# A nanobody against a YgjP-like metallopeptidase

The target is an archaeal YgjP-like metallopeptidase domain-containing protein.

Target sequence: MEKLKKLLIELKKEVGVDKDVKLKIVPMKEKIASLSIDTGILRLNRNVIEKLGEEELKYILLHELIHLKVNDVNHGSLFMEELEKYLEFEKTREIEIEMIKKLILEKRVR

Starting nanobody, numbered sequentially along the chain: DVQLVESGGGLVQPGGSLRLSCAASESISGIFFLAWYRQGPGEQRELVAVISNGGHTVYADSVKGRFTISRDNAKNMVYLLMSNLRPEDTAVYYCNRLLGGPWGQGTQVTVSS

Structure prediction before any mutation:
């Protein structure tokens, strides 16, 4: 929890998000994370975050903070332009592939 | 809770192609990973392909180079383009979140000469 809160504070400064963000780690069945743009409540799936390293956790937080910054729940051109300021396309690909691998191993997938 | 409805299955000859569709009941634009699974006769359900929200994909070795997963967030659709189909691809195909959720009825793909 404390590592995630520190990372969130640092990322908010980098991205330029002034809105309050309340981080909650909760059990979730189907989602990796969820964000309420209106309230700033960011929920992270407890079982997922336990399996992920700092780079993947940073990506999840960055992803959600960009939604707050551009005030858009979609992954349109504005979202992608903003994301590219912080992560190259190939680096994002590497992170997402690693997340998939970690999550697939727990589901025993071939 | 999102509901996912599969369609586009059918009977096809070996070497043929099909495009499966998955219609979501609500927005998929916030879903990190969506996937296609399949279950052959007498087999366990297995993962076929995964697509991230950014469009990055992972495939099972058995379908790599032949199947293409895609997503259209604006239309709330996920697709599986299957080419060079083989009898071994005969299965009921399902779409879902990578972490799982309610399963739909699936769509039957039968590859037979």
């Amino acid at each position: 929890m404390e590592k995630l809160k520190k990372l969130l504070i640092e990322l908010k400064k980098e991205v330029g998000v002034d809105k309050d963000v309340k981080l909650k780690i909760v059990p979730m069945k189907e989602k990796i994370a969820s964000l309420s743009i209106d309230t700033g409540i960011l929920r992270l799936n407890r079982n997922v975050i336990e399996k992920l390293g700092e780079e993947e956790l940073k990506y999840i937080l960055l992803h959600e903070l960009i939604h707050l910054k551009v005030n858009d729940v979609n992954h349109g051109s504005l979202f992608m332009e903003e994301l590219e300021k912080y992560l190259e396309f190939e680096k994002t690909r590497e992170i997402e592939i690693e997340m998939i691998k970690k999550l697939i191993l727990e589901k025993r997938v071939r | 809770d999102v509901q996912l409805v599969e369609s586009g299955g059918g009977l096809v000859q070996p070497g043929g192609s099909l495009r499966l569709s998955c219609a979501a009941s609500e927005s998929i634009s916030g879903i990190f990973f969506l996937a296609w699974y399949r279950q052959g006769p007498g087999e366990q359900r297995e993962l076929v392909a995964v697509i991230s929200n950014g469009g990055h994909t992972v495939y099972a070795d058995s379908v790599k180079g032949r199947f293409t997963i895609s997503r259209d967030n604006a239309k709330n659709m996920v697709y599986l383009l299957m080419s060079n189909l083989r009898p071994e691809d005969t299965a009921v195909y399902y779409c879902n979140r990578l972490l799982g959720g309610p399963w739909g009825q699936g769509t039957q793909v039968t590859v037979s000469s």

Every verdict on binding here comes from predicted structures, so contacts and outcomes alike are computed, not measured.

1. We begin with S29W/H56V, which is predicted to be helpful. In CDR1, Trp29 keeps the old serine's hydrogen bond to target Asn74, loses a backbone bond to His75, and lays its ring against the target's Asn74 to Gly76 loop. In CDR2, Val56 gives up histidine's hydrogen bond to target Glu96 and settles against Arg93 and Ile97. Added nonpolar contact may explain the gain, though we cannot divide the credit. This becomes the working design.

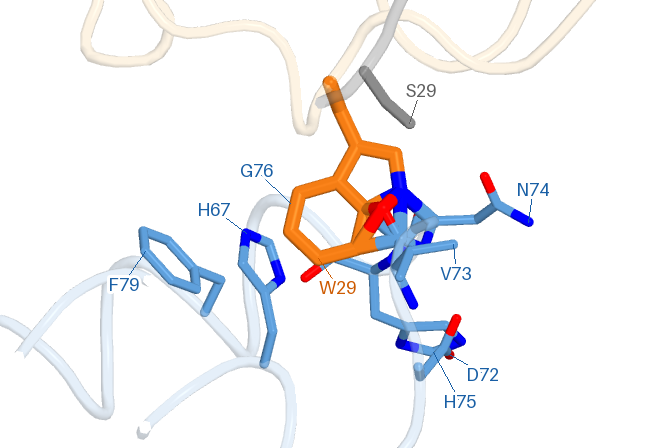
S29W beside target Asn74, His75 and Gly76, with the old side chain gray, the new one orange and target residues blue. Only one of the repeated predictions is pictured each time, with dashes for its possible hydrogen bonds; the text follows the consensus of the predictions, so the two can differ.

2. With G30D/N53F/L99N, predicted affinity stays about level. Binder Asp30, like the glycine before it, only grazes the target. Phe53 reaches target Tyr59, His63, His75 and Phe79, where asparagine made little contact. In CDR3, Asn99 trades leucine's packing on target Glu30 for a hydrogen bond to its backbone. Gains and losses may cancel, and we keep the working design.

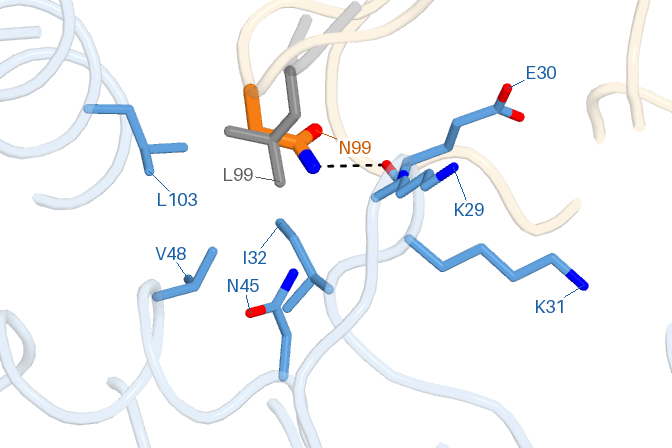
L99N near target Glu30, Lys31 and Ile32.

3. F33L/L99F comes out far behind in the prediction. No reliable pose emerges, so we can only consider what is removed. Binder Phe33 sits among target Ile32, Glu96, Met99, Ile100 and Leu103, a mostly hydrophobic patch that leucine might fill poorly. The bulkier ring at binder position 99, beside target Glu30, could also be responsible.

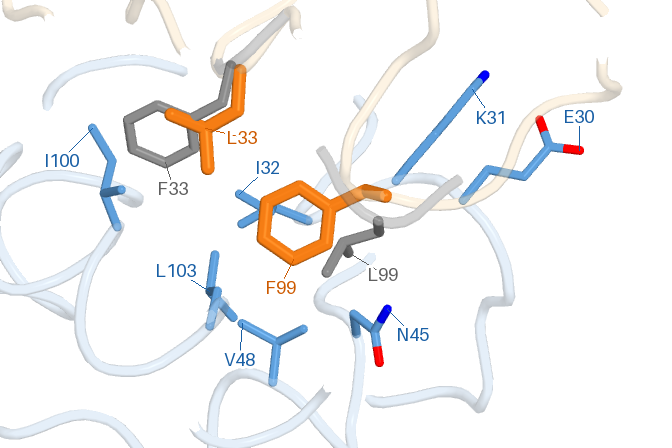
F33L/L99F laid onto the working design's pose, near target Glu30, Ile32, Ile100 and Leu103.

4. V56N/L99K is expected to reduce affinity sharply, and its placement is also uncertain. A polar amide replaces the valine resting on target Arg93 and Ile97. Lysine at binder position 99 might pair with target Glu30, but that residue is flanked by Lys29 and Lys31, which could repel it. Neither replacement is kept.

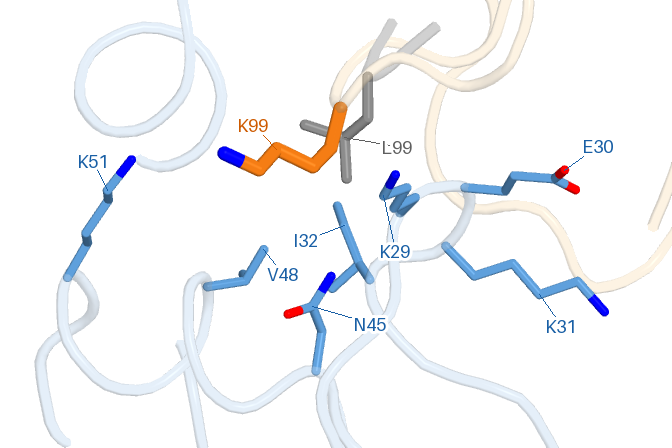
L99K near target Lys29, Glu30 and Lys31.

5. W29H/V58W/R97Q underperforms in silico. Binder His29 still bonds to target Asn74 and gains a backbone bond to His75, but loses tryptophan's packing on His75 and Gly76. Trp58 extends valine's contact with target Ile100 to Ile104. Gln97 removes a positive charge near target Lys31, along with arginine's packing on Glu30 and Lys31. The lost packing may outweigh the gains.

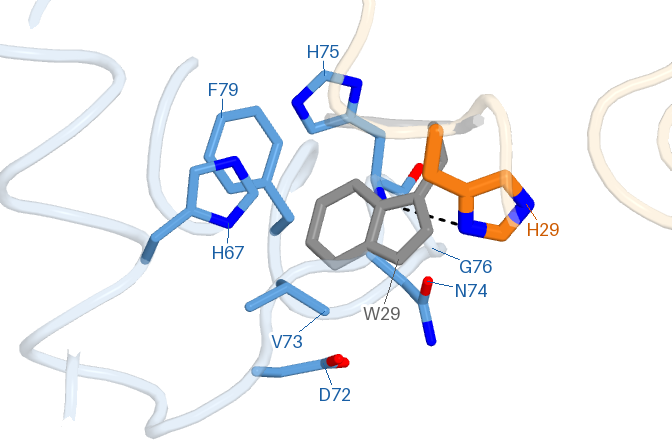
W29H beside target Asn74, His75 and Gly76.

6. On its own, G100L is predicted to be harmful. The binder's glycine hardly meets target Glu30, while the new leucine rests on target Lys107. Binder Arg97 also gains a salt bridge to Glu30, and Leu99 reaches target Ile32 and Val48. These contacts look favorable and do not explain the result. Glycine stays.

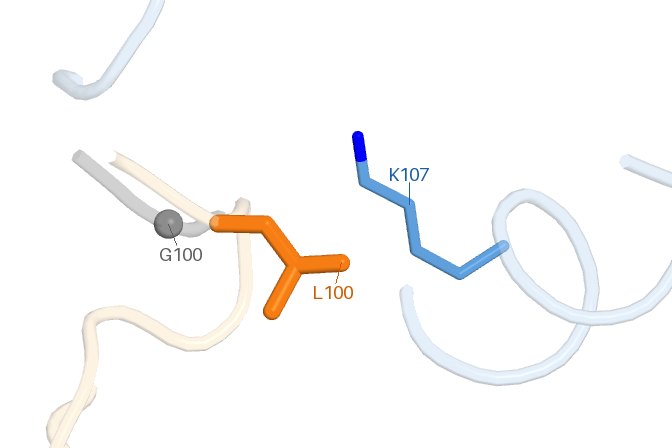
G100L beside target Lys107.

7. Predicted affinity falls steeply with F32Y/F33E/L98Y, and the complex has no dependable pose. Binder Phe32 had been resting on target Ile32, Tyr59, Ile60 and His63, and Leu98 on target Leu103. My main suspect is binder Glu33, which would put a negative charge into a hydrophobic patch beside target Glu96, but this variant cannot isolate it.

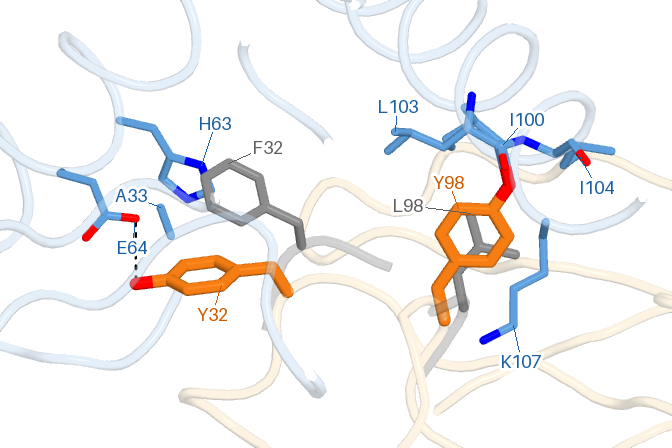
F32Y and L98Y near target His63, Glu64, Ile100 and Leu103.

8. F33Y alone underperforms badly in silico. Adding just a hydroxyl leaves the binder without a trustworthy pose. I infer that the space among target Ile32, Met99, Ile100 and Leu103 suits a plain aromatic ring, which also fits the variants carrying leucine or glutamate here. We keep Phe33.

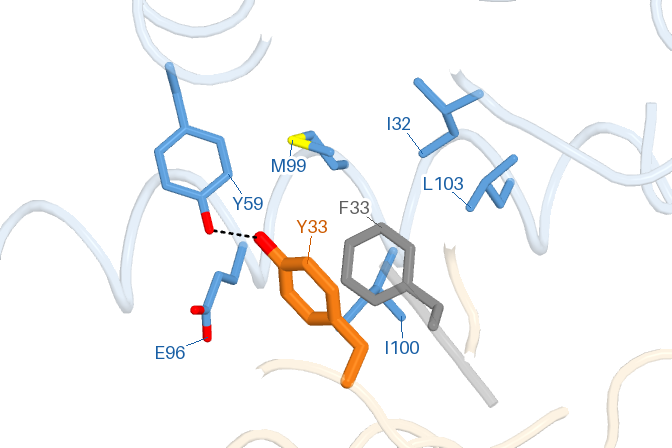
F33Y among target Ile32, Glu96, Met99, Ile100 and Leu103.

9. F32Y/G54S comes out ahead in the prediction. Binder Tyr32 preserves phenylalanine's packing and adds hydrogen bonds to target Glu64 and the backbone of Ile60. Ser54 bonds to target Glu96, which glycine scarcely reached. Both hydroxyls find partners, and either could account for the gain. Tyr32 was therefore probably not the main trouble in variant 7. Both replacements join the working design.

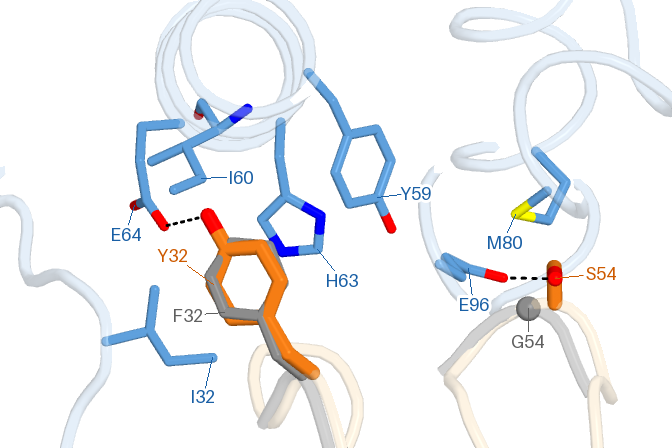
F32Y and G54S with target Tyr59, Ile60, His63, Glu64 and Glu96.

10. Y32S/G101V is predicted to be very harmful, and no convincing pose is found. Serine retains a hydroxyl at binder position 32, but probably cannot reach target Glu64 or replace the ring against Tyr59 and His63. Valine may also constrain CDR3 where binder Gly101 just brushes target Glu30.

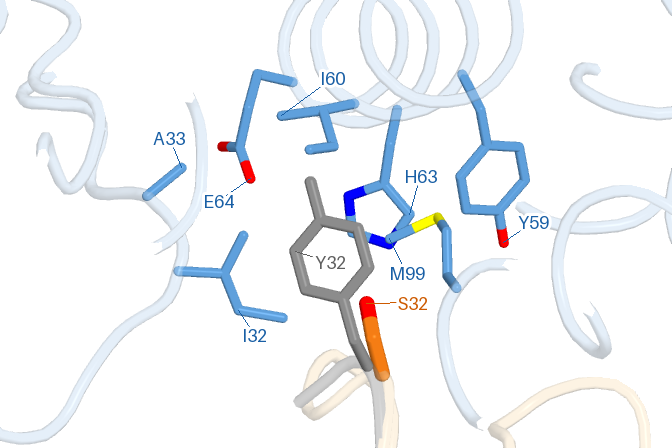
Y32S near target Tyr59, Ile60, His63 and Glu64.

11. For W29S/Y32L/G100L, predicted affinity drops a long way. Binder Ser29 bonds to the backbone of target Gly76 but loses the packing on His75. Leu32 still touches target Tyr59 and His63, without tyrosine's hydrogen bonds or its contact with Ile32 and Ile60. Leu100 adds a backbone bond to target Glu30, apparently too little to offset losing both aromatic rings.

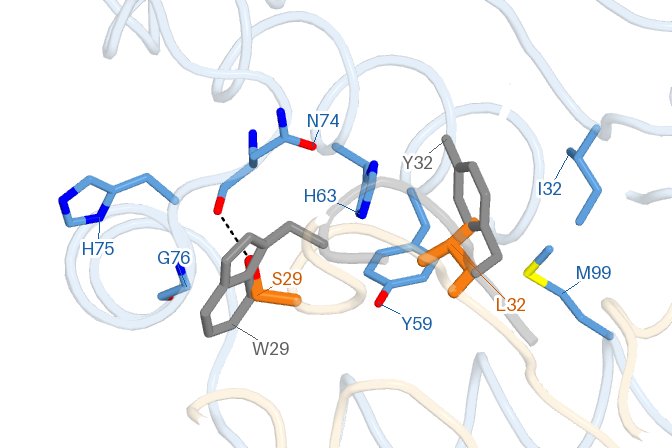
Y32L and W29S near target Tyr59, His63, His75 and Gly76.

12. W29S/F33Y finishes far behind in the prediction. Binder Ser29 swaps tryptophan's packing on target His75 and Gly76 for hydrogen bonds to Asn74 and His75. Tyr33 keeps the hydrophobic contacts and bonds to target Glu96, while binder Ser52 loses its packing there. Given variant 8, tyrosine probably contributes to the loss even when its hydroxyl has a partner.

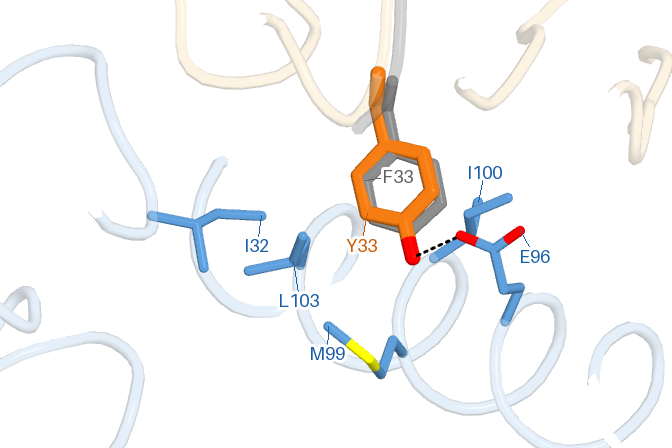
F33Y with target Ile32, Glu96, Met99, Ile100 and Leu103.

13. Y32R/G100L is expected to reduce affinity greatly, and it yields no reliable pose. Arginine could in principle pair with target Glu64, but a flexible, charged chain seems a poor substitute for a ring against target Ile32, Tyr59 and Ile60. Binder Leu100, unfavorable alone in variant 6, may share the blame. The working design is still variant 9.

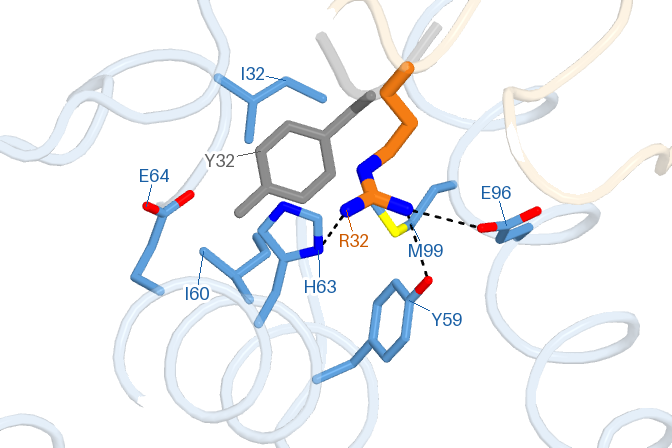
Y32R near target Ile32, Tyr59, Ile60, His63 and Glu64.

14. L98D outperforms the working design in silico. Leucine touched target Leu103 and made a backbone bond to Lys107, whereas aspartate lies against target Ile32. Nearby, binder Leu99 gains a backbone bond to target Glu30, and Phe33 shifts its contact from target Leu103 to Ile104. The benefit may come from CDR3 settling differently, with a negative charge that suits the target's lysine-rich loop. We carry Asp98 forward.

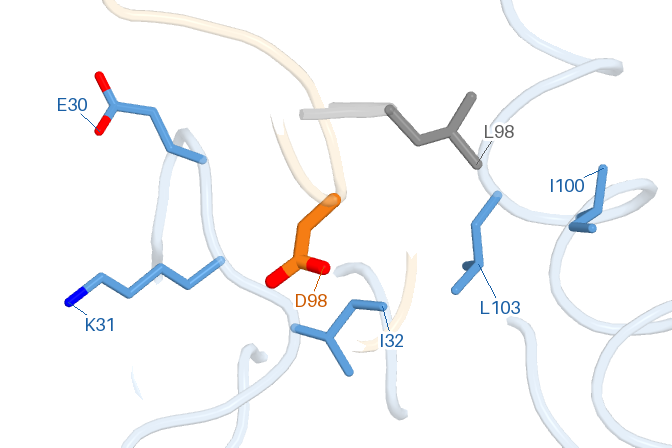
L98D near target Lys31, Ile32 and Leu103.

15. Predicted affinity falls with G30D/L99N/G100L. Binder Asp30 exchanges glycine's backbone bond to target His63 for a salt bridge to Lys31, as binder Asp1 loses its own bridge to that lysine. Leu100 now covers target Glu30, Lys31, Ile32 and Val48. Asn99, however, loses leucine's packing on that loop and its backbone bonds to target Glu30 and Lys107. Position 99 was less engaged in variant 2, which may be why asparagine seemed tolerable then.

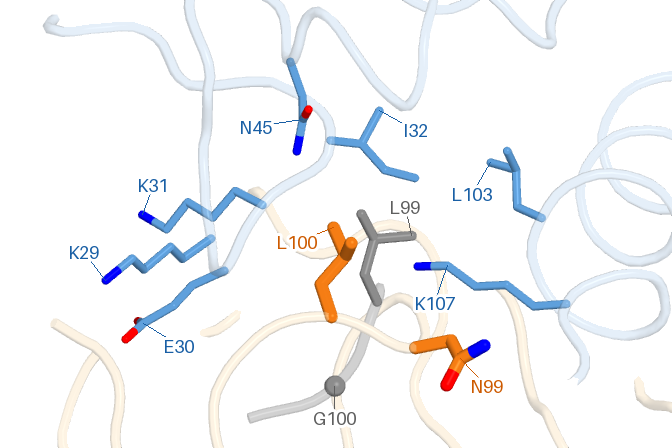
L99N and G100L near target Glu30, Lys31, Ile32 and Lys107.

16. G30D/N53F/G100L is expected to enhance affinity. Binder Asp30 keeps the backbone bond to target His63 and adds a hydrogen bond to His67. Phe53 nestles against target His63, Phe79 and Met80, which asparagine only skimmed. Leu100 covers target Lys29 to Lys31 and Val48, and binder Trp29 gains contact with target His67 and Asp72. Compared with variant 15, the advantage lies in adding Phe53, keeping Leu99, or both. All three replacements enter the working design.

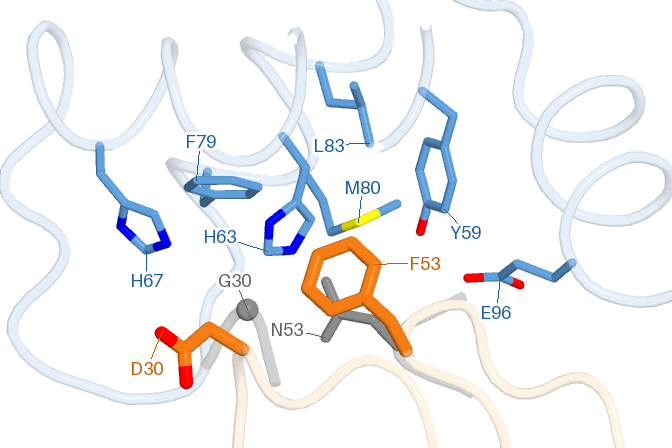
N53F and G30D with target His63, His67, Phe79 and Met80.

17. S52N is predicted to be strongly harmful. Binder Asn52 touches and hydrogen bonds to target Glu96 just as serine does, so the local contacts do not explain it. Farther off, binder Trp29 loses target Asp72 and Phe79, and Asp30 loses its backbone bond to target His63. The larger side chain may nudge the binder out of position. Ser52 stays.

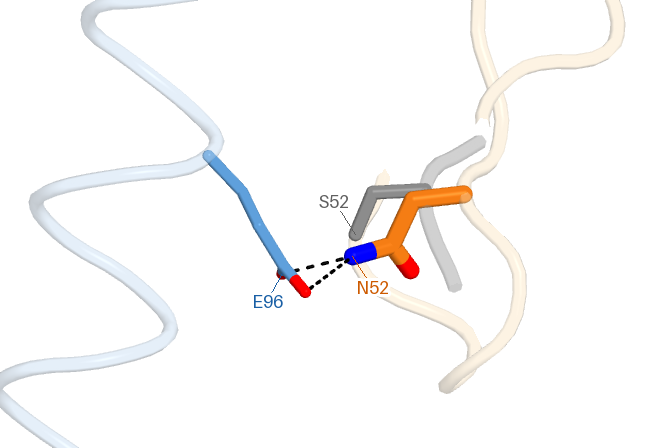
S52N beside target Glu96.

The best design overall is variant 16, carrying S29W/G30D/F32Y/N53F/G54S/H56V/L98D/G100L. It comes out far ahead of the start in the prediction, with a confidently modelled interface.

Final sequence: DVQLVESGGGLVQPGGSLRLSCAASESIWDIYFLAWYRQGPGEQRELVAVISFSGVTVYADSVKGRFTISRDNAKNMVYLLMSNLRPEDTAVYYCNRDLLGPWGQGTQVTVSS

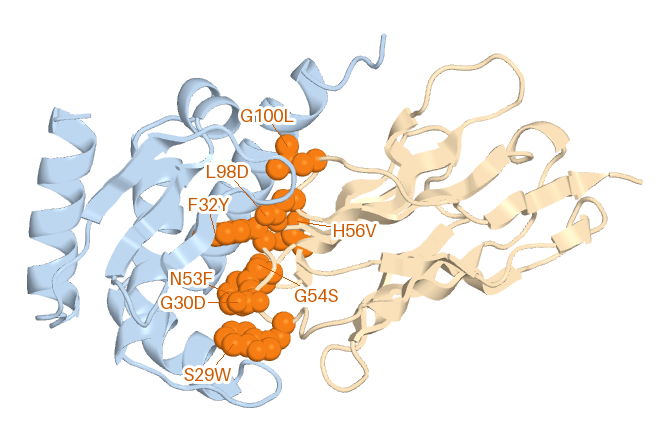
The whole final complex, with the target pale blue, the binder pale orange and side chains that differ from the start as orange spheres.

So what does this target want? The predictions favor an aromatic core: binder Phe33 against target Ile32, Met99 and Ile100, and binder Tyr32 against target Tyr59 and His63, with its hydroxyl reaching Glu64. The best design extends that core with Trp29 on the target's His75 loop and Phe53 on target Phe79 and Met80, although neither is tested alone.

Around the core, the predictions favor small hydroxyl side chains at binder positions 52 and 54 for target Glu96, and valines at 56 and 58 along the same helix. In CDR3, they favor Asp98 beside target Lys31 and Ile32, with leucine kept at 99. Binder Asp30 and Leu100 depend on context, appearing in an improvement only alongside Asp98, Phe53 and Leu99.

The predictions argue against replacing binder Phe33, even with tyrosine, removing the ring at 32, shrinking Trp29 or enlarging Ser52 to asparagine. They also caution that an extra contact does not guarantee higher predicted affinity, so each replacement has to be judged with its neighbors.